Q: What chemical problem does this site on itaconyl-CoA hydratase pose?

A: It mixes an exposed strand edge, greasy patches and charged side chains. A binder must replace the water around backbone groups with hydrogen bonds and cover nonpolar surface without stranding charges. The structures here are computed, and every effect on binding comes from calculation rather than experiment.

Q: The target sequence is: MSPGLPHGYRRIGEDRIRESVGLSYQELTPGMTIEHRPGRTVTDVDNLLGVALSGNVAPIHTDAHYSSQTQWGRILVCSGVTLNLVAGMTVRSISGLTTANLAVEQARFTAPVHIGDTLYAETKILNRRDSESRPDTGVITCHTTAHNQDNISVLAFTRTFLVPLDADAARDATHY

The starting design, a 73-residue minibinder, is: SSEIYLPPDDPIVQQFFNLGGLSQEELDALVKEMELDSDEDDEVEEGTFTMAPARDSDGRPRVRVRANNVQFY

Backbone model:
């Protein structure tokens, strides 16, 4: 490890360092749990964009007056928005070097999410192997869970994805 | 449980799986990799869904979505 180099950085010149995005294949160690930071507060804009992109115009997601009359009492954030936000929270460590996602498995929404909730997520690395079909590529399987500010679980899923076996070569090839 | 197949150019597939820019050979390789890594005989657990590359009835690479009584919010 280079002296004087901040954690999470790589040296690319005498007076020039670069932030590292994504843990390397070698750093994604089975058994390790990664707590993702920062947390992510869900806003009305997040949900509105999710509605617009998906076409999911169900009134429980779009109509506060309607929603006030349901068992939930207020608008629910679309489950797809929750999944996308949590997946995005994992980019800095889990998926920053991902070349392809192979699977989302056993995904479960375990509680509603409301506008104003803050989500926190963590990921446990389950398995790591060389790809059978792609040279220079590893396969990572991991399990991600998310909870809100009240420590209530809102989402859990298992993900399998590809990463380069040589992170530095991949970063150099793309100027990362 | 239910099951649908999404094409590689579907917005969800492009957003999550990055399959839209891949050649047919590359897509075939990813489907084979997923078949080796995942146990396709595993049943979809109650309350969950799964999305993964798989071949449709015509043998073309797609993303198969399987669900078993999933609670969406």
């Amino acid at each position: 490890m280079s002296p004087g180099l901040p954690h999470g950085y790589r040296r690319i010149g005498e007076d020039r360092i670069r932030e590292s995005v994504g843990l390397s294949y070698q750093e994604l160690t089975p058994g390790m749990t990664i707590e993702h930071r920062p947390g992510r507060t869900v806003t009305d804009v997040d949900n509105l964009l999710g509605v617009a992109l998906s076409g999911n115009v169900a009134p429980i997601h779009t109509d506060a007056h309607y929603s006030s009359q349901t068992q939930w009492g207020r608008i629910l954030v679309c489950s797809g928005v929750t999944l996308n936000l949590v997946a995005g929270m994992t980019v800095r460590s889990i998926s920053g070097l991902t070349t392809a996602n192979l699977a989302v498995e056993q995904a479960r929404f375990t509680a509603p999410v409301h506008i104003g909730d803050t989500l926190y997520a963590e990921t446990k690395i389950l398995n790591r192997r060389d790809s059978e079909s792609r040279p220079d590529t590893g396969v990572i399987t991991c399990h991600t869970t998310a909870h809100n500010q009240d420590n209530i679980s809102v989402l859990a899923f298992t993900r399998t994805f590809l990463v380069p076996l040589d992170a530095d070569a991949a970063r150099d090839a793309t100027h990362y | 449980s239910s099951e649908i197949y999404l094409p590689p150019d579907d917005p969800i597939v492009q957003q999550f799986f990055n399959l839209g820019g891949l050649s047919q050979e590359e897509l075939d390789a990813l489907v084979k990799e997923m078949e080796l890594d995942s146990d396709e005989d595993d049943e979809v657990e109650e309350g969950t869904f799964t999305m993964a590359p798989a071949r449709d009835s015509d043998g073309r690479p797609r993303v198969r979505v399987r669900a078993n009584n999933v609670q969406f919010y």

Each variant mutates the incumbent, the best binder so far. What comes of leucine 36 to isoleucine, phenylalanine 49 to asparagine and methionine 51 to isoleucine?

A: This variant ranks far lower and is dropped. In the starting binder, Leu36 touches target Glu132, while Phe49 and Met51 pair with the target's strand and cover its Ala107, Phe109 and Val104. Losing the ring may hurt, but the variant cannot be placed reliably, and no mutation can be singled out.

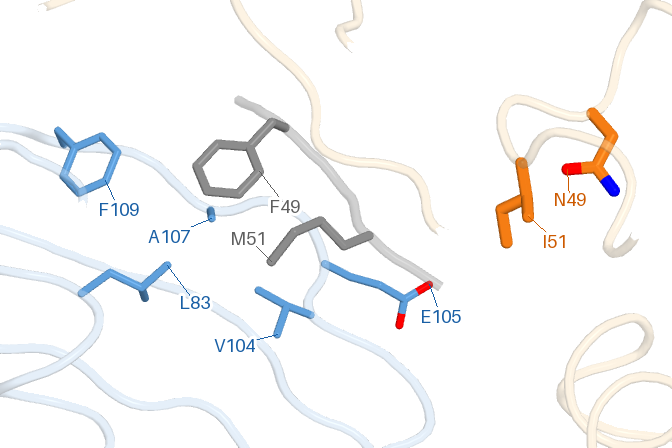
Phenylalanine 49 to asparagine and methionine 51 to isoleucine, overlaid on the earlier pose near target Val104, Ala107 and Phe109, with old side chains gray, new ones orange and target residues blue. Only one of the repeated predictions is pictured each time, with dashes for its possible hydrogen bonds; the text counts only contacts that most of the models share.

Q: What about threonine 50 to serine, in the binder's second strand?

A: The ranking is essentially unchanged, so the incumbent stays. Both residues lie against target Glu105 and hydrogen-bond to the backbone of target Gln106, suggesting that threonine's methyl is dispensable.

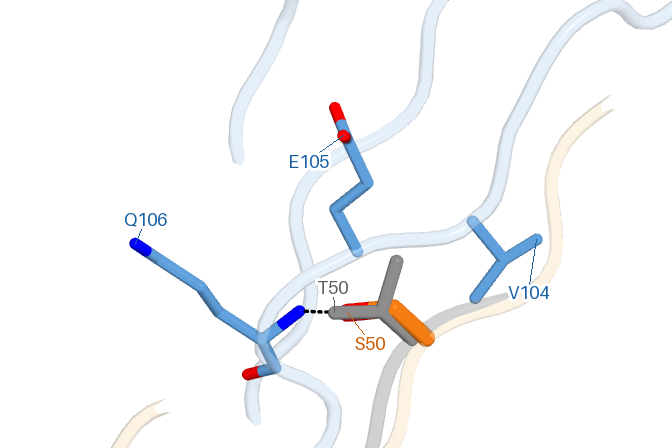
Threonine 50 to serine, beside target Val104, Glu105 and Gln106.

Q: And phenylalanine 16 to leucine, threonine 50 to serine and proline 53 to leucine together?

A: The combination is computed to be favorable and becomes the incumbent. Binder Leu53 keeps proline's contact with target Leu102 and adds a backbone hydrogen bond to it, plausibly because leucine has the amide hydrogen that proline lacks. Binder Phe17 gains a backbone bond to target Asn101, although position 16 lets go of target Leu83 and Asn84. Serine was neutral alone, but the other two mutations cannot be separated.

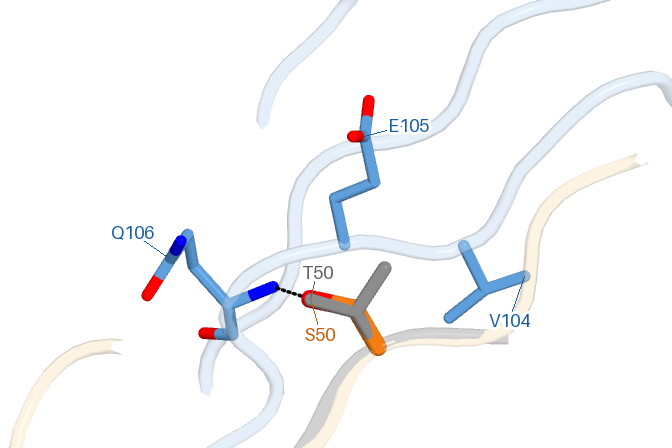
Threonine 50 to serine, one of this variant's mutations, near target Glu105 and Gln106.

Q: How does aspartate 28 to glutamate fare, in the second helix?

A: It ranks about level and is not kept. Neither acid makes lasting contact with the target.

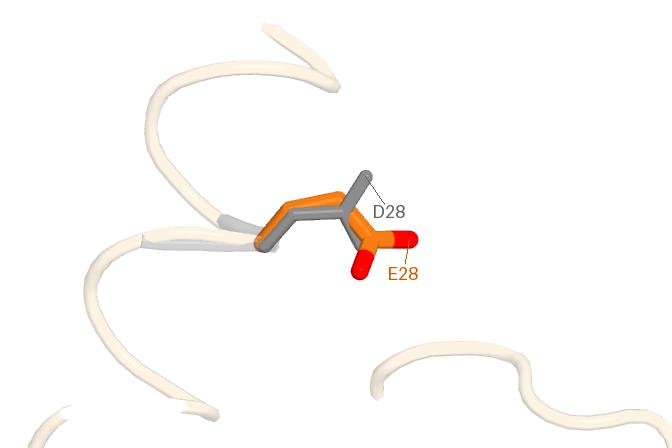
Aspartate 28 to glutamate, with no target residue close enough to draw.

Q: What about leucine 22 to phenylalanine, in a loop?

A: This ranks higher and is carried forward. Leucine had no stable contact, whereas the ring rests against target Ala100 and Arg134. Binder Glu26 gains a salt bridge to Arg134, and binder Leu30 trades target Leu102 for Leu162. The larger, flat side chain probably reaches surface that leucine missed, and aromatic faces suit arginine.

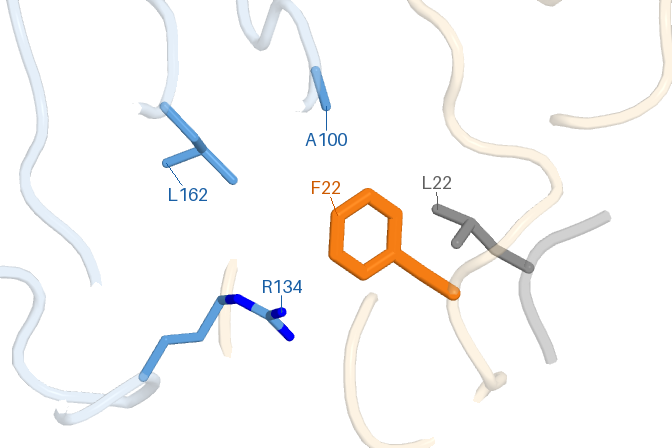
Leucine 22 to phenylalanine, with target Ala100, Arg134 and Leu162.

Q: What follows from leucine 16 to phenylalanine, leucine 19 to alanine and aspartate 37 to tyrosine?

A: The set is computed to be unfavorable and is discarded. Binder Phe16 regains target Leu83 and Asn84, but Ala19 gives up a faint contact with target residues 100 to 102. Binder Tyr37 replaces a salt bridge to target Arg129 with a hydrogen bond and packing. The binder also loses hydrogen bonds to the backbone at target Thr99 and Asn101, and Phe22 leaves target Arg134. These losses may outweigh the added packing, though the blame cannot be divided.

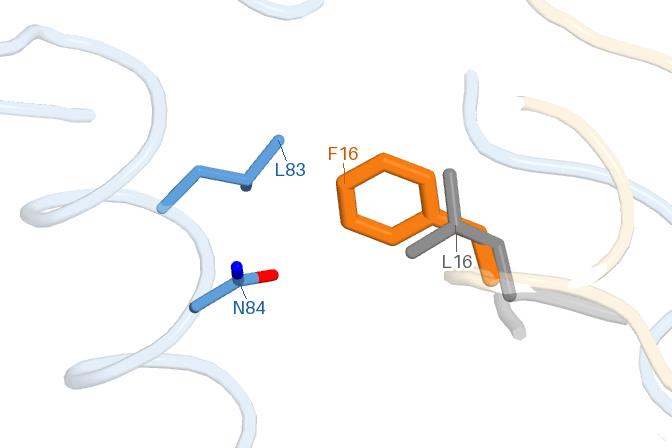
Leucine 16 to phenylalanine, beside target Leu83 and Asn84.

Q: And phenylalanine 72 to glutamate, near the binder's C-terminus?

A: The ranking hardly moves, and the incumbent stands. The ring lay against target Ser79 and Phe109, while glutamate only grazes Ser79. The contacts do not explain why that loss is tolerated.

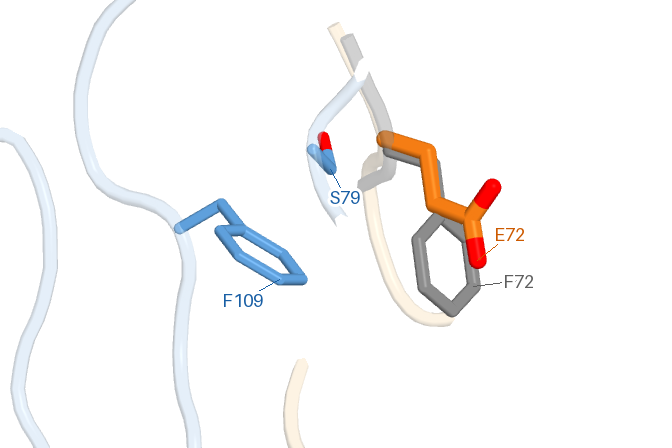
Phenylalanine 72 to glutamate, near target Ser79 and Phe109.

Q: What does glutamine 14 to asparagine do, in the first helix?

A: It is computed to be neutral and is left behind. Neither amide engages the target consistently.

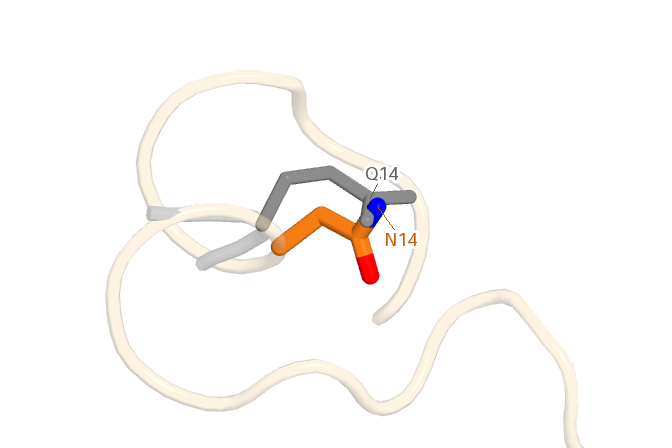
Glutamine 14 to asparagine, with no target residue within drawing range.

Q: How about leucine 16 to isoleucine, glycine 21 to proline and methionine 34 to arginine?

A: Together they rank about even with the incumbent, which remains. Binder Ile16 keeps its backbone bond to target Asn101, and position 21 stays clear of the target. Binder Arg34 exchanges methionine's contact with target Leu102 for one with Ala103 and a salt bridge to Glu105.

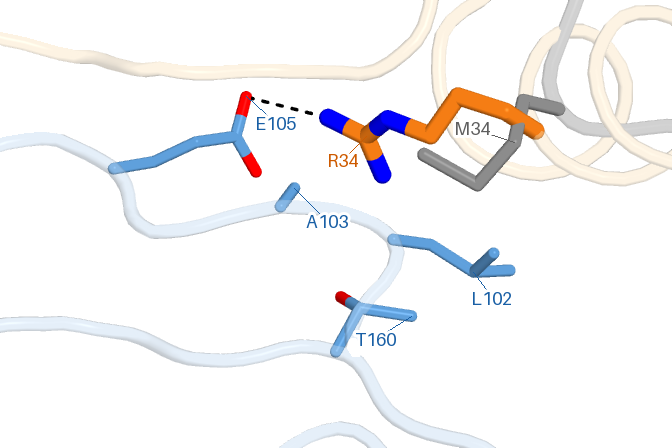
Methionine 34 to arginine, among target Leu102, Ala103 and Glu105.

Q: And glutamine 71 to valine, in the binder's tail?

A: No real change in rank results, so glutamine stays. Polar or nonpolar, this residue merely brushes target Phe109.

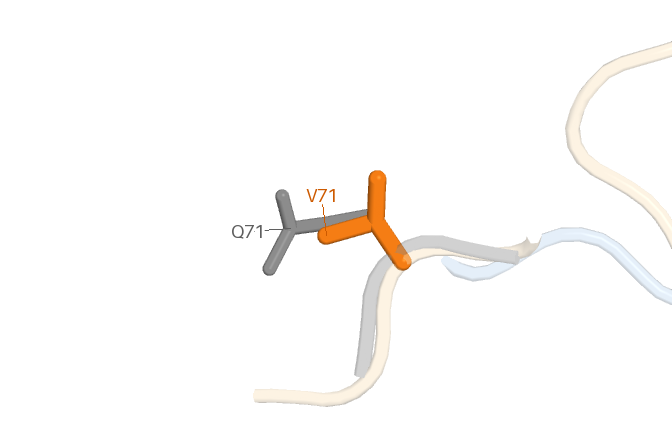
Glutamine 71 to valine, with no target residue near enough to show.

Q: What about glutamate 45 to leucine, in the loop before the second strand?

A: It ranks much the same and is not adopted. The salt bridge to target Arg108 disappears, and binder Asp42 nears the like-charged target Glu105. Backbone hydrogen bonds from binder Glu43 and Leu45 to target Gln106 may compensate.

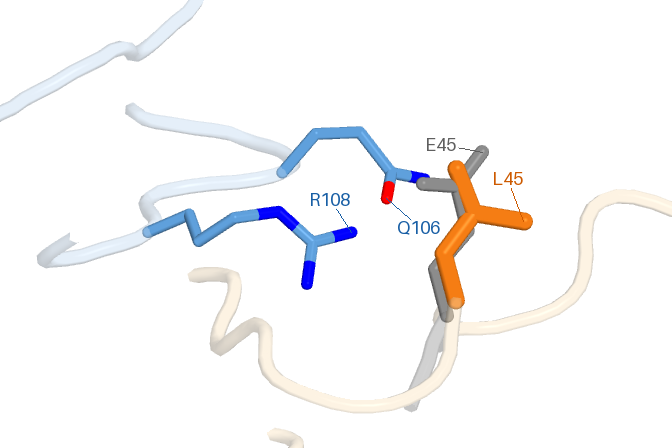
Glutamate 45 to leucine, beside target Gln106 and Arg108.

Q: How does tyrosine 73 to phenylalanine fare, at the C-terminus?

A: The computed effect is negligible, and tyrosine is retained. Either ring nestles among target Trp72, Leu76, Phe109, Ala111 and Pro112, and the backbone bonds to target Ser79 persist. The hydroxyl appears unnecessary.

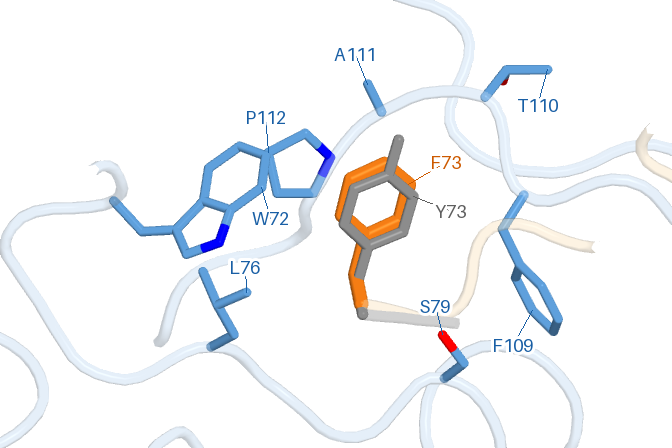
Tyrosine 73 to phenylalanine, amid target Trp72, Leu76, Phe109 and Pro112.

Q: What about methionine 34 to arginine alone, in the second helix?

A: Again the rank is roughly unchanged, and methionine stays. The salt bridge to target Glu105 returns, but position 34 leaves target Leu102 and binder Phe22 slips off target Arg134. Gains and losses may cancel, especially as charged groups must shed water to pair.

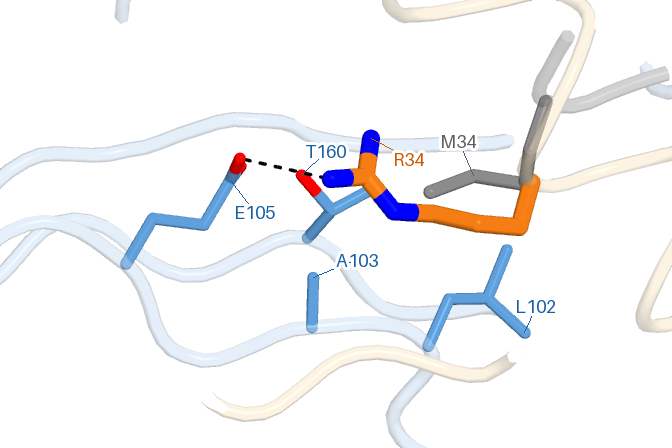
Methionine 34 to arginine as a single mutation, near target Leu102, Ala103 and Glu105.

Q: And phenylalanine 49 to arginine, in the second strand?

A: This ranks lower, so phenylalanine remains. The backbone bonds to target Gln106 and Ala107 survive, but the packing against target Ala107 and Phe109 is gone. A charged side chain seems a poor cover for this nonpolar patch, which also fits the earlier variant containing asparagine.

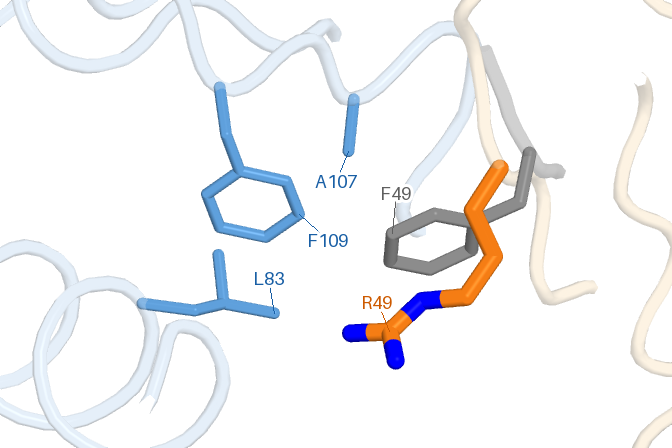
Phenylalanine 49 to arginine, with target Leu83, Ala107 and Phe109.

Q: What comes of phenylalanine 17 to histidine, methionine 51 to phenylalanine and alanine 52 to methionine?

A: They are computed to be unfavorable, and the incumbent holds. Binder His17 adds a hydrogen bond to target Asn101 but loses contact with target Leu102 and Ala103. Binder Phe51 keeps its backbone bond to target Val104, and Met52 reaches target Glu105, yet binder residues 49 and 50 lose their bonds to target Gln106. Lost nonpolar cover or a crowded strand could be responsible.

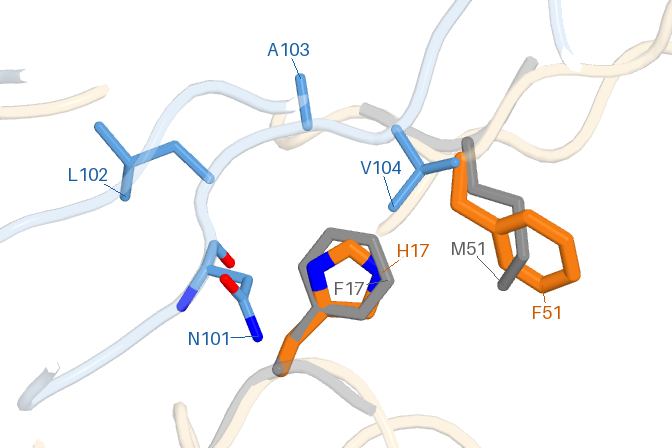
Phenylalanine 17 to histidine and methionine 51 to phenylalanine, along target Asn101 to Val104.

Q: Which design is best overall?

A: It carries phenylalanine 16 to leucine, leucine 22 to phenylalanine, threonine 50 to serine and proline 53 to leucine. It ranks far higher than the start, with a confidently predicted interface.

Its sequence is: SSEIYLPPDDPIVQQLFNLGGFSQEELDALVKEMELDSDEDDEVEEGTFSMALARDSDGRPRVRVRANNVQFY

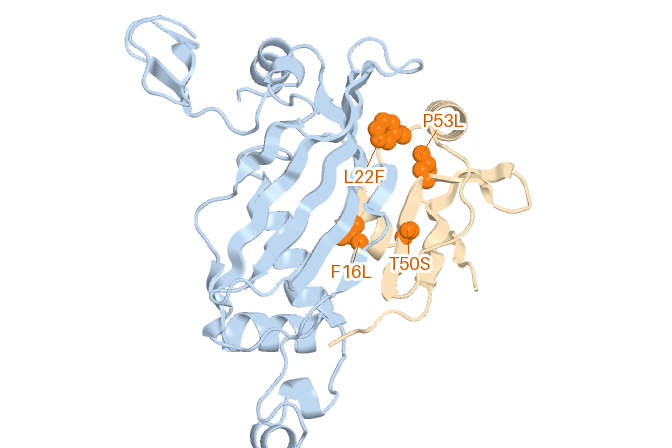
The final complex, with the target pale blue, the binder pale orange and side chains that differ from the start as orange spheres.

Q: What does this target want from a binder?

A: The predictions favor a binder strand at positions 49 to 53 paired with target Leu102 through Ala107. Phenylalanine suits position 49, either threonine or serine suits 50, and a backbone donor at 53 probably helps. They also favor an aromatic ring at 22 against target Ala100 and Arg134.

The best model keeps binder Phe17 over target Leu102 and Ala103, and a ring at 73 beside target Trp72. Binder Glu33 and Asp37 pair with target Arg129, and Glu26 with target Arg134. The individual worth of these contacts is untested, while binder positions 14, 28, 34, 45, 71 and 72 tolerate the substitutions tried.

The predictions argue against arginine at 49 and, less certainly, against a polar ring at 17, extra bulk at 51 and 52, or removing the charge at 37. An added salt bridge is not expected to improve binding when it comes at the cost of packing.